Student: How does the starting design sit on its target, a PII-like signaling protein from Marinitoga?

Target: MNFLRIYLGESDHCGHEPVYKHIVKLCYEHGLKGVTVLKGVMGFGEKHHVHRVDFLTLSEDLPIVIEVVDENEKIRKLIEEIKKCNFDGLVVYWDVSTLRIKKEAL

Starting binder: SEEEEEEEEEVRKLILQLLDRMFELFDLFLGLPVEIYLSFEEEDGKIELSLKAYAPDGSEVFSVEYFFKARPEEVKRRIEQVEKVLKKLQ

The two are predicted to dock like this:
């Protein structure tokens, strides 16, 4: 399994739509099990005082982080599709072990 | 079968529509001083789709969470629910 994390800005576009919207649609269309889009910074603190330049120097816009966990081949194909969007972002991926914990059926 | 393929294509188009509506919600919060989490998960034909927003003090200021089967009538219902939420916020 691969963990995929993508850092990008809210104003980055793929064609006529923001890249973050496009990536979520790609995830669905390519059968990825899930995707999470976060706006904001991965700092902990009540005030969330984050220096955008200090954390996300790849974009001057509001930071967007996208996270996907899936099989390596699906992640590889997704990255190839993302590369077709001409935007300035950081794609990070690595091998992980996964355990699905499910609620008891009620 | 051709019937299963037609239903799958209908669900696909409806899911893309639902995601468009969810991103309209997302965009309403994008310029505010809040953290936003949008999540889409699908397993065994079941979908969990959510959007949550948090104020700087960590309090949750907005939340929608939908849990449904990937069937045309269920997705249509969720589109209607999100459209009602959008209308309320606009």
């Amino acid at each position: 399994m691969n963990f995929l994390r993508i850092y990008l800005g809210e104003s980055d576009h793929c064609g006529h739509e923001p890249v973050y919207k496009h990536i979520v649609k790609l995830c669905y269309e390519h059968g990825l099990k899930g995707v999470t889009v976060l706006k904001g910074v991965m700092g902990f603190g009540e005030k969330h005082h984050v220096h955008r330049v200090d954390f996300l120097t790849l974009s001057e816009d509001l930071p967007i982080v996208i996270e996907v966990v899936d099989e390596n081949e699906k992640i590889r194909k997704l990255i190839e599709e993302i590369k077709k969007c001409n935007f300035d972002g950081l794609v990070v991926y690595w091998d992980v072990s996964t355990l699905r914990i499910k609620k008891e059926a009620l | 079968s051709e019937e299963e393929e037609e239903e799958e294509e209908e669900v696909r188009k409806l899911i893309l529509q639902l995601l468009d509506r969810m991103f309209e919600l997302f965009d309403l919060f994008l310029g505010l001083p809040v953290e936003i989490y949008l999540s889409f998960e699908e397993e065994d034909g079941k979908i969990e789709l959510s959007l949550k927003a948090y104020a700087p003090d960590g309090s949750e200021v907005f939340s929608v969470e939908y849990f449904f089967k990937a069937r045309p009538e269920e997705v249509k219902r969720r589109i209607e629910q999100v459209e009602k939420v959008l209308k309320k916020l606009q």

Tutor: This 90-residue minibinder lays its first helix against the target helix bearing Tyr20, Val24 and Tyr28. Its first strand pairs with a target strand, through backbone hydrogen bonds to Lys33, Val35, Val37 and Lys39. All structures and shifts in binding here are computed, and none is confirmed by measurement. Each step is compared with the template, the best design so far.

Student: What is your verdict on aspartate in place of the binder's Phe23: a help, a hindrance, or neither?

Tutor: A large predicted hindrance. This helix phenylalanine rests on target Tyr20, Lys21 and Val24, while aspartate reaches only Lys21. A short, charged side chain probably leaves that largely nonpolar patch poorly covered.

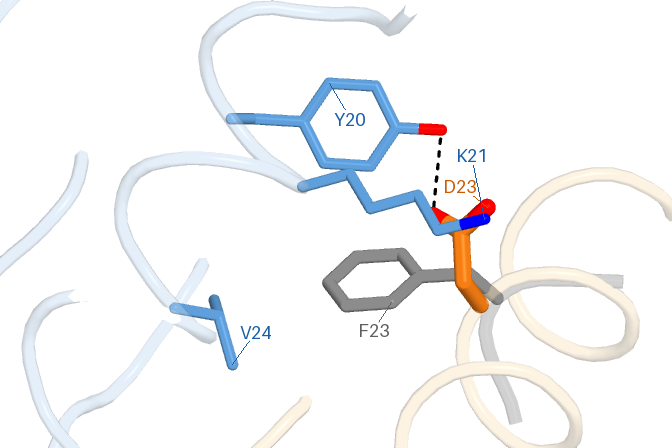
Aspartate in place of Phe23 beside target Tyr20, Lys21 and Val24, with the old side chain gray, the new one orange and target residues blue. In every panel, a dashed line is a polar contact in that particular model; the description keeps to bonds found in a majority of the models.

Student: Is binding preserved, improved, or reduced with lysine in place of Ala55?

Tutor: Preserved, in the prediction. Neither residue at this binder loop position makes lasting contact with the target.

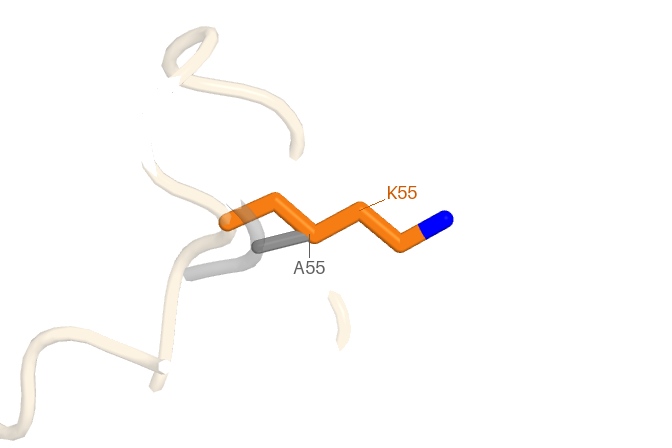
Lysine in place of Ala55, with no target residue near enough to draw.

Student: Choose a label for glutamine in place of Glu42: beneficial, detrimental, or neutral.

Tutor: Beneficial, as modelled. Glutamine keeps this strand position's backbone pairing with target Lys33, packs against target Tyr28 and Lys33, and hydrogen-bonds to the backbone of target Cys27, Tyr28 and Leu32. Its amide can donate hydrogen bonds to carbonyl oxygens, which charged glutamate cannot, and that likely explains the gain. This becomes the template.

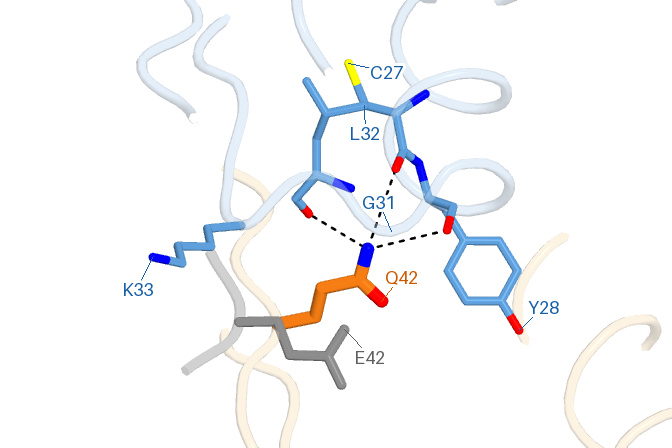
Glutamine in place of Glu42, with target Cys27, Tyr28, Leu32 and Lys33.

Student: Do threonine in place of Ile15, leucine in place of Ile36 and glutamate in place of Tyr37 together help or hinder?

Tutor: They are predicted to help. Each keeps its partner on the target: helix position 15 meets Tyr28, and strand positions 36 and 37 meet Lys39 and Leu38. The contacts don't explain the gain, and no single change can take the credit. All three join Gln42 in the template.

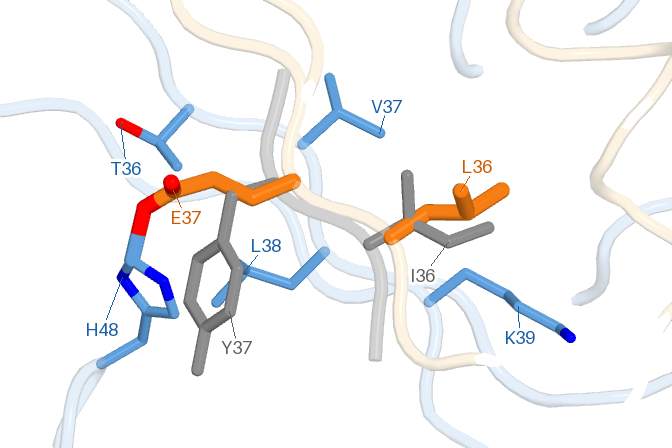
Leucine in place of Ile36 and glutamate in place of Tyr37, along target Thr36 to Lys39.

Student: How does binding fare with lysine in place of Glu41?

Tutor: It is expected to be preserved. Both strand residues only graze target Lys33 and Gly34, which may be why reversing the charge matters little. The template stays.

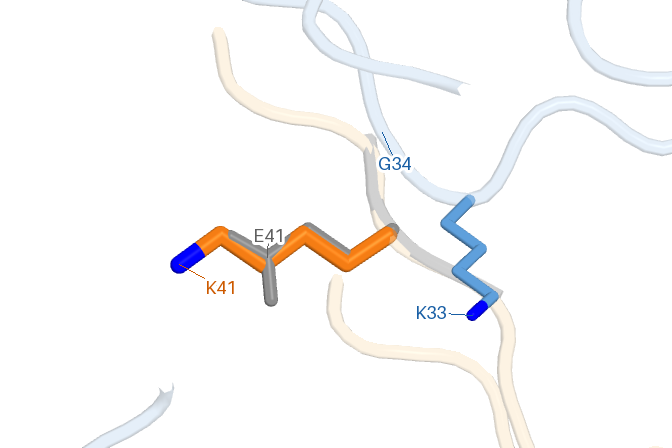
Lysine in place of Glu41, near target Lys33 and Gly34.

Student: Which label suits tyrosine in place of Phe29?

Tutor: Neutral, by prediction. Either ring on the binder helix merely brushes target Lys39, and the added hydroxyl finds no steady partner on the target.

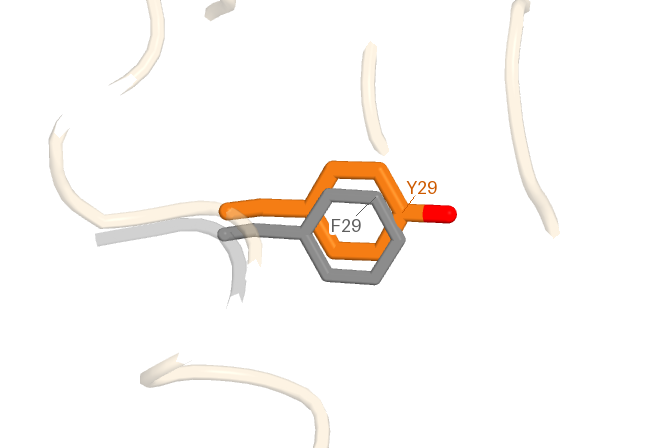
Tyrosine in place of Phe29, with no target residue close enough to show.

Student: Your verdict on lysine in place of Thr15?

Tutor: A major hindrance to predicted binding. Lysine still lies against target Tyr28, but binder Arg12 loses its salt bridge to target Glu29, and binder Leu16 comes off target Lys25. A long, positive side chain beside Arg12 may unsettle this end of the helix.

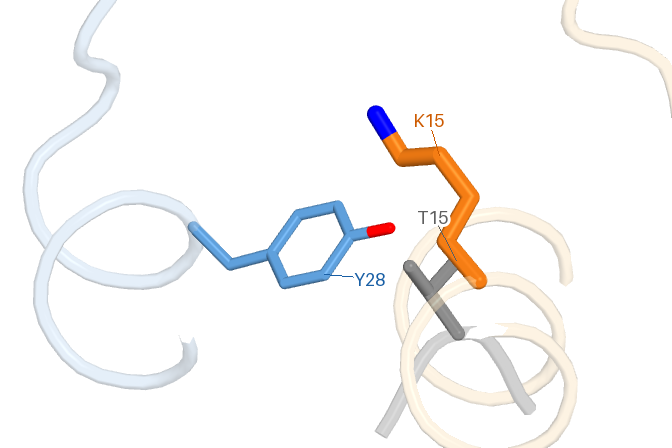
Lysine in place of Thr15, next to target Tyr28.

Student: What happens to binding with aspartate in place of Val34, tryptophan in place of Leu38 and methionine in place of Gln42?

Tutor: Predicted binding is sharply reduced. The loop aspartate keeps its backbone bond to target Lys39, and the strand tryptophan adds packing on target Val24 and Val37. Methionine, though, lacks glutamine's side-chain hydrogen bonds to the target backbone. That loss plausibly contributes, but the three effects cannot be separated.

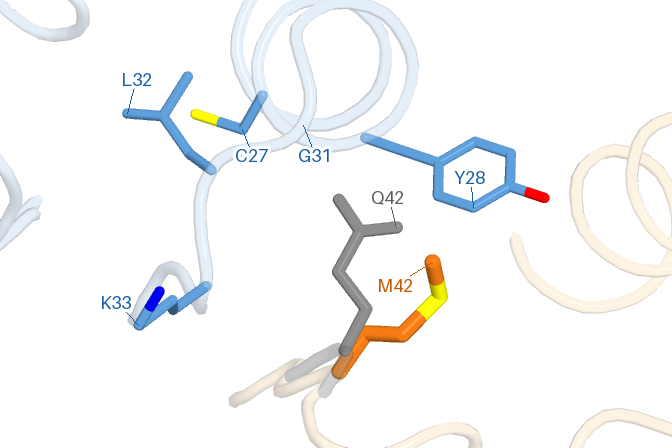
Methionine in place of Gln42, with target Cys27, Tyr28, Leu32 and Lys33.

Student: How would you label phenylalanine in place of both Leu19 and Leu36, with glutamine in place of Glu37?

Tutor: Detrimental, as computed. On the helix, Phe19 touches target Tyr28 as well as Val24. On the strand, Phe36 stays against target Lys39, and Gln37 adds target Thr36 to its contact with Leu38. Yet binder Leu30 stops packing on Lys39. The larger rings may disturb the fit, though no change is isolated.

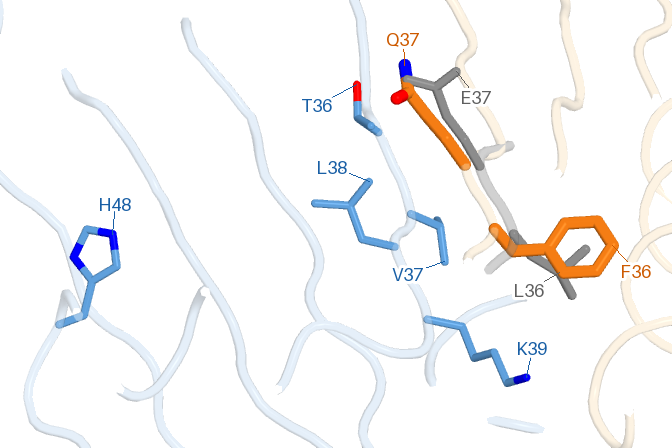
Phenylalanine in place of Leu36 and glutamine in place of Glu37, along target Thr36 to Lys39.

Student: Is serine in place of Leu30 a help or a hindrance?

Tutor: Neither, really, in the prediction. Leucine at this end of the helix packs against target Glu10 and Lys39, which serine hardly reaches, and the binder's loop loses its backbone bonds to Lys39. Binder Phe26 now packs on that lysine, perhaps compensating.

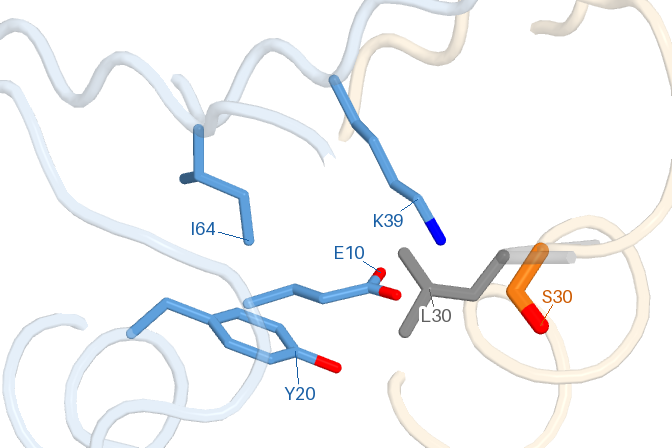
Serine in place of Leu30, with target Glu10, Tyr20, Lys39 and Ile64.

Student: Is binding preserved, improved, or reduced with isoleucine in place of Glu37?

Tutor: Preserved, as modelled. Both lean on target Leu38, so this strand position seems not to need a negative charge.

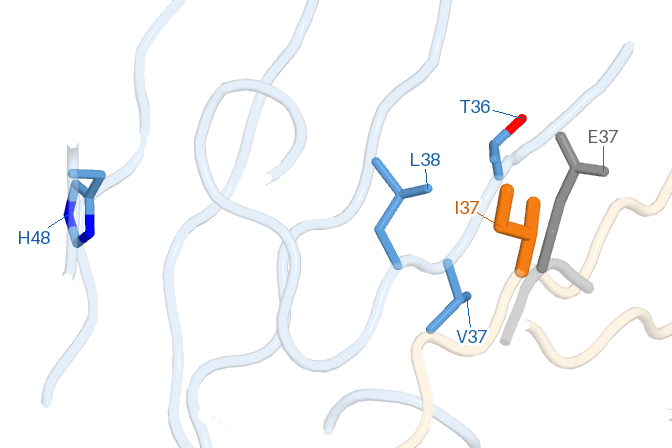
Isoleucine in place of Glu37, near target Thr36, Val37 and Leu38.

Student: Choose a label for leucine in place of Gln42.

Tutor: Detrimental to predicted binding. Leucine keeps the packing on target Tyr28 and the backbone pairing with Lys33, but gives up packing on Lys33 and the hydrogen bonds to the backbone of Cys27, Tyr28 and Leu32. Glutamate and methionine lack those bonds too, which points to the value of the amide.

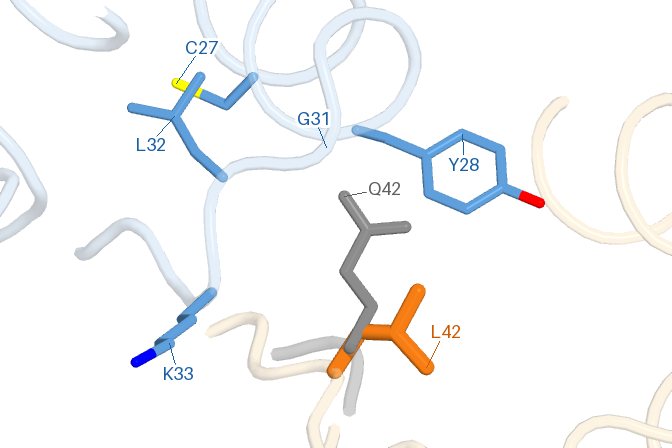
Leucine in place of Gln42, with target Cys27, Tyr28, Leu32 and Lys33.

Student: What is the verdict on leucine in place of Phe40?

Tutor: Neither help nor hindrance is predicted. Leucine preserves this strand position's packing on target Tyr28 and Val35 and its backbone pairing with Val35. An aromatic ring appears unnecessary.

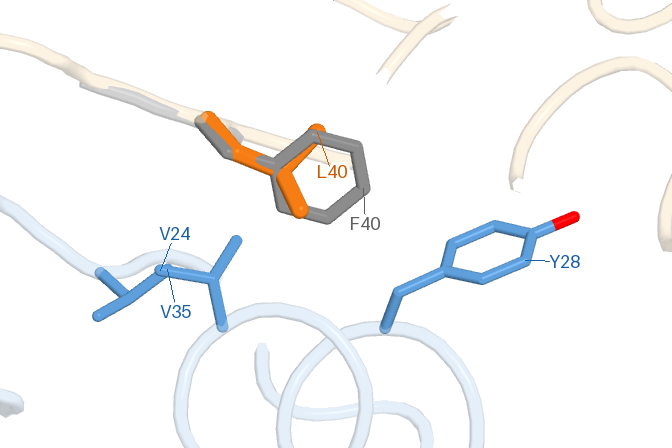
Leucine in place of Phe40, beside target Val24, Tyr28 and Val35.

Student: How does binding respond to alanine in place of Glu3, serine in place of Leu30 and arginine in place of Lys76?

Tutor: It is computed to hold about level. Positions 3 and 76, on the binder's first and second helices, have no steady target partners. Serine again gives up leucine's packing, this time hydrogen-bonding to target Lys39. The template keeps Leu30.

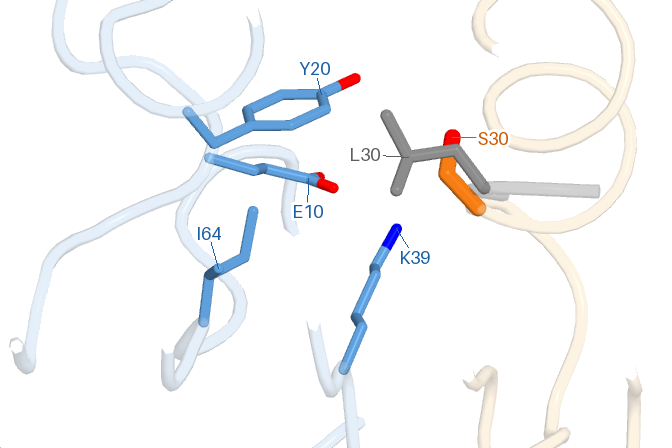
Serine in place of Leu30, near target Glu10, Tyr20, Lys39 and Ile64.

Student: Beneficial, detrimental, or neutral: glutamine in place of Thr15?

Tutor: Neutral, as predicted. It rests on target Tyr28 just as threonine does. Since a fairly long polar side chain fits, lysine's trouble here may lie in its charge.

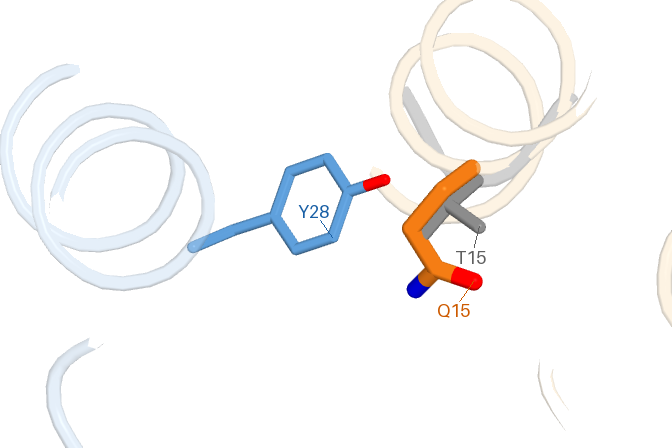
Glutamine in place of Thr15, next to target Tyr28.

Student: Does tyrosine in place of Leu36 help or hinder?

Tutor: It hinders predicted binding. Tyrosine keeps the packing and backbone pairing with target Lys39, but binder Val34 loses its backbone bond to that lysine. Serine at position 30 loses that bond without penalty, so the contacts leave the cause unclear. With phenylalanine here also belonging to a poorer design, a ring may be too bulky.

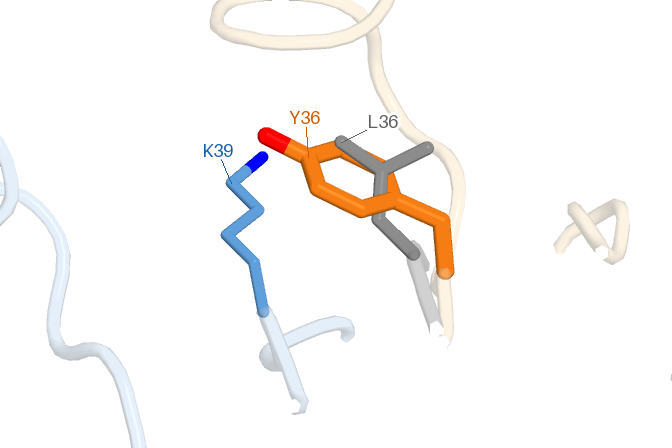
Tyrosine in place of Leu36, beside target Lys39.

Student: What becomes of binding with methionine in place of Pro33, proline in place of Glu37 and alanine in place of Phe40?

Tutor: It is greatly reduced in the prediction, and the binder shifts on the target. Loop position 33 scarcely reaches the target either way. Proline still meets target Leu38 but, lacking a backbone NH, generally suits strands poorly. Alanine loses the packing on target Tyr28 and Val35. Either could contribute, and the blame cannot be divided.

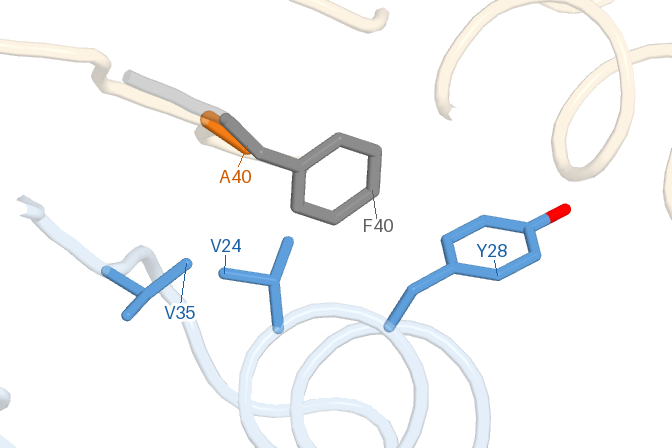
Alanine in place of Phe40, beside target Val24, Tyr28 and Val35.

Student: Which label fits arginine in place of Leu19?

Tutor: Strongly detrimental, as modelled. Leucine packs on target Val24, whereas arginine leaves it for Tyr28. Binder Arg12 and Leu16 also lose their hold on target Glu29 and Lys25. This nonpolar spot probably suits a compact hydrophobic side chain better than a long charged one.

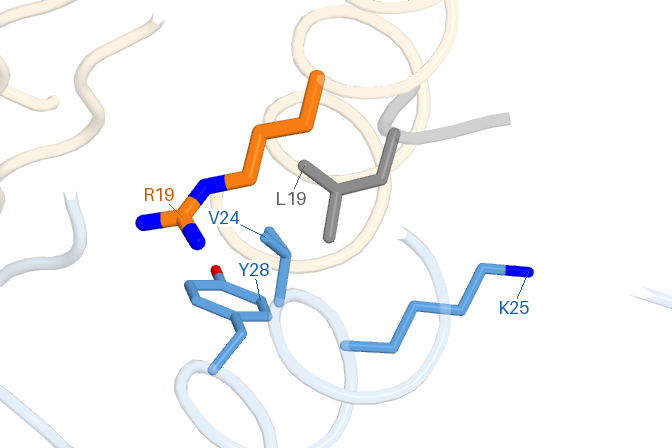
Arginine in place of Leu19, with target Val24, Lys25 and Tyr28.

Student: Which design comes out best overall?

Tutor: The template carrying Thr15, Leu36, Glu37 and Gln42. It is predicted to bind far better than the start, with a confidently modelled interface.

Final binder: SEEEEEEEEEVRKLTLQLLDRMFELFDLFLGLPVELELSFEQEDGKIELSLKAYAPDGSEVFSVEYFFKARPEEVKRRIEQVEKVLKKLQ

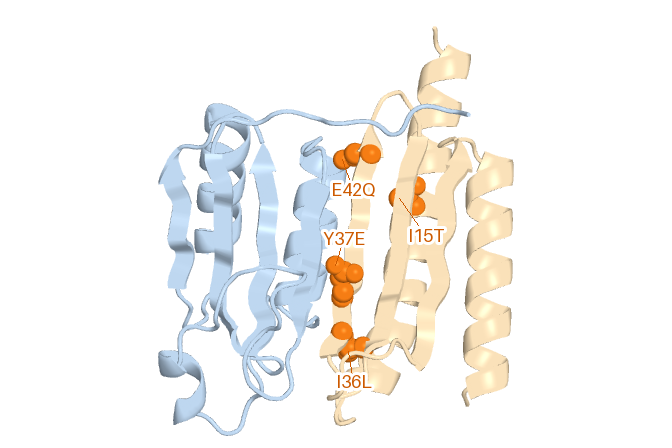
The whole final complex, with the target pale blue, the binder pale orange and side chains that differ from the start as orange spheres.

Student: So what does this target want from a binder?

Tutor: The predictions favor a hydrophobic helix face, with Leu19 and Phe23 covering the patch around target Val24 and Tyr20, flanked by salt bridges from Arg12 to target Glu29 and from Asp20 to target Lys21 and Lys25. Beside it they favor a strand paired along target Lys33 to Lys39. That strand does well with an aliphatic side chain such as leucine at 36, phenylalanine or leucine at 40, and glutamine at 42 to hydrogen-bond with the target backbone.

Binder positions 29, 30, 41 and 55 tolerate the changes tried, 15 accepts threonine or glutamine, and 37 accepts glutamate or isoleucine. The predictions argue against lysine at 15, arginine at 19, aspartate at 23, tyrosine at 36 and a hydrophobic replacement for Gln42. Proline in the strand and alanine at 40 are also suspect, though they appear only in combination.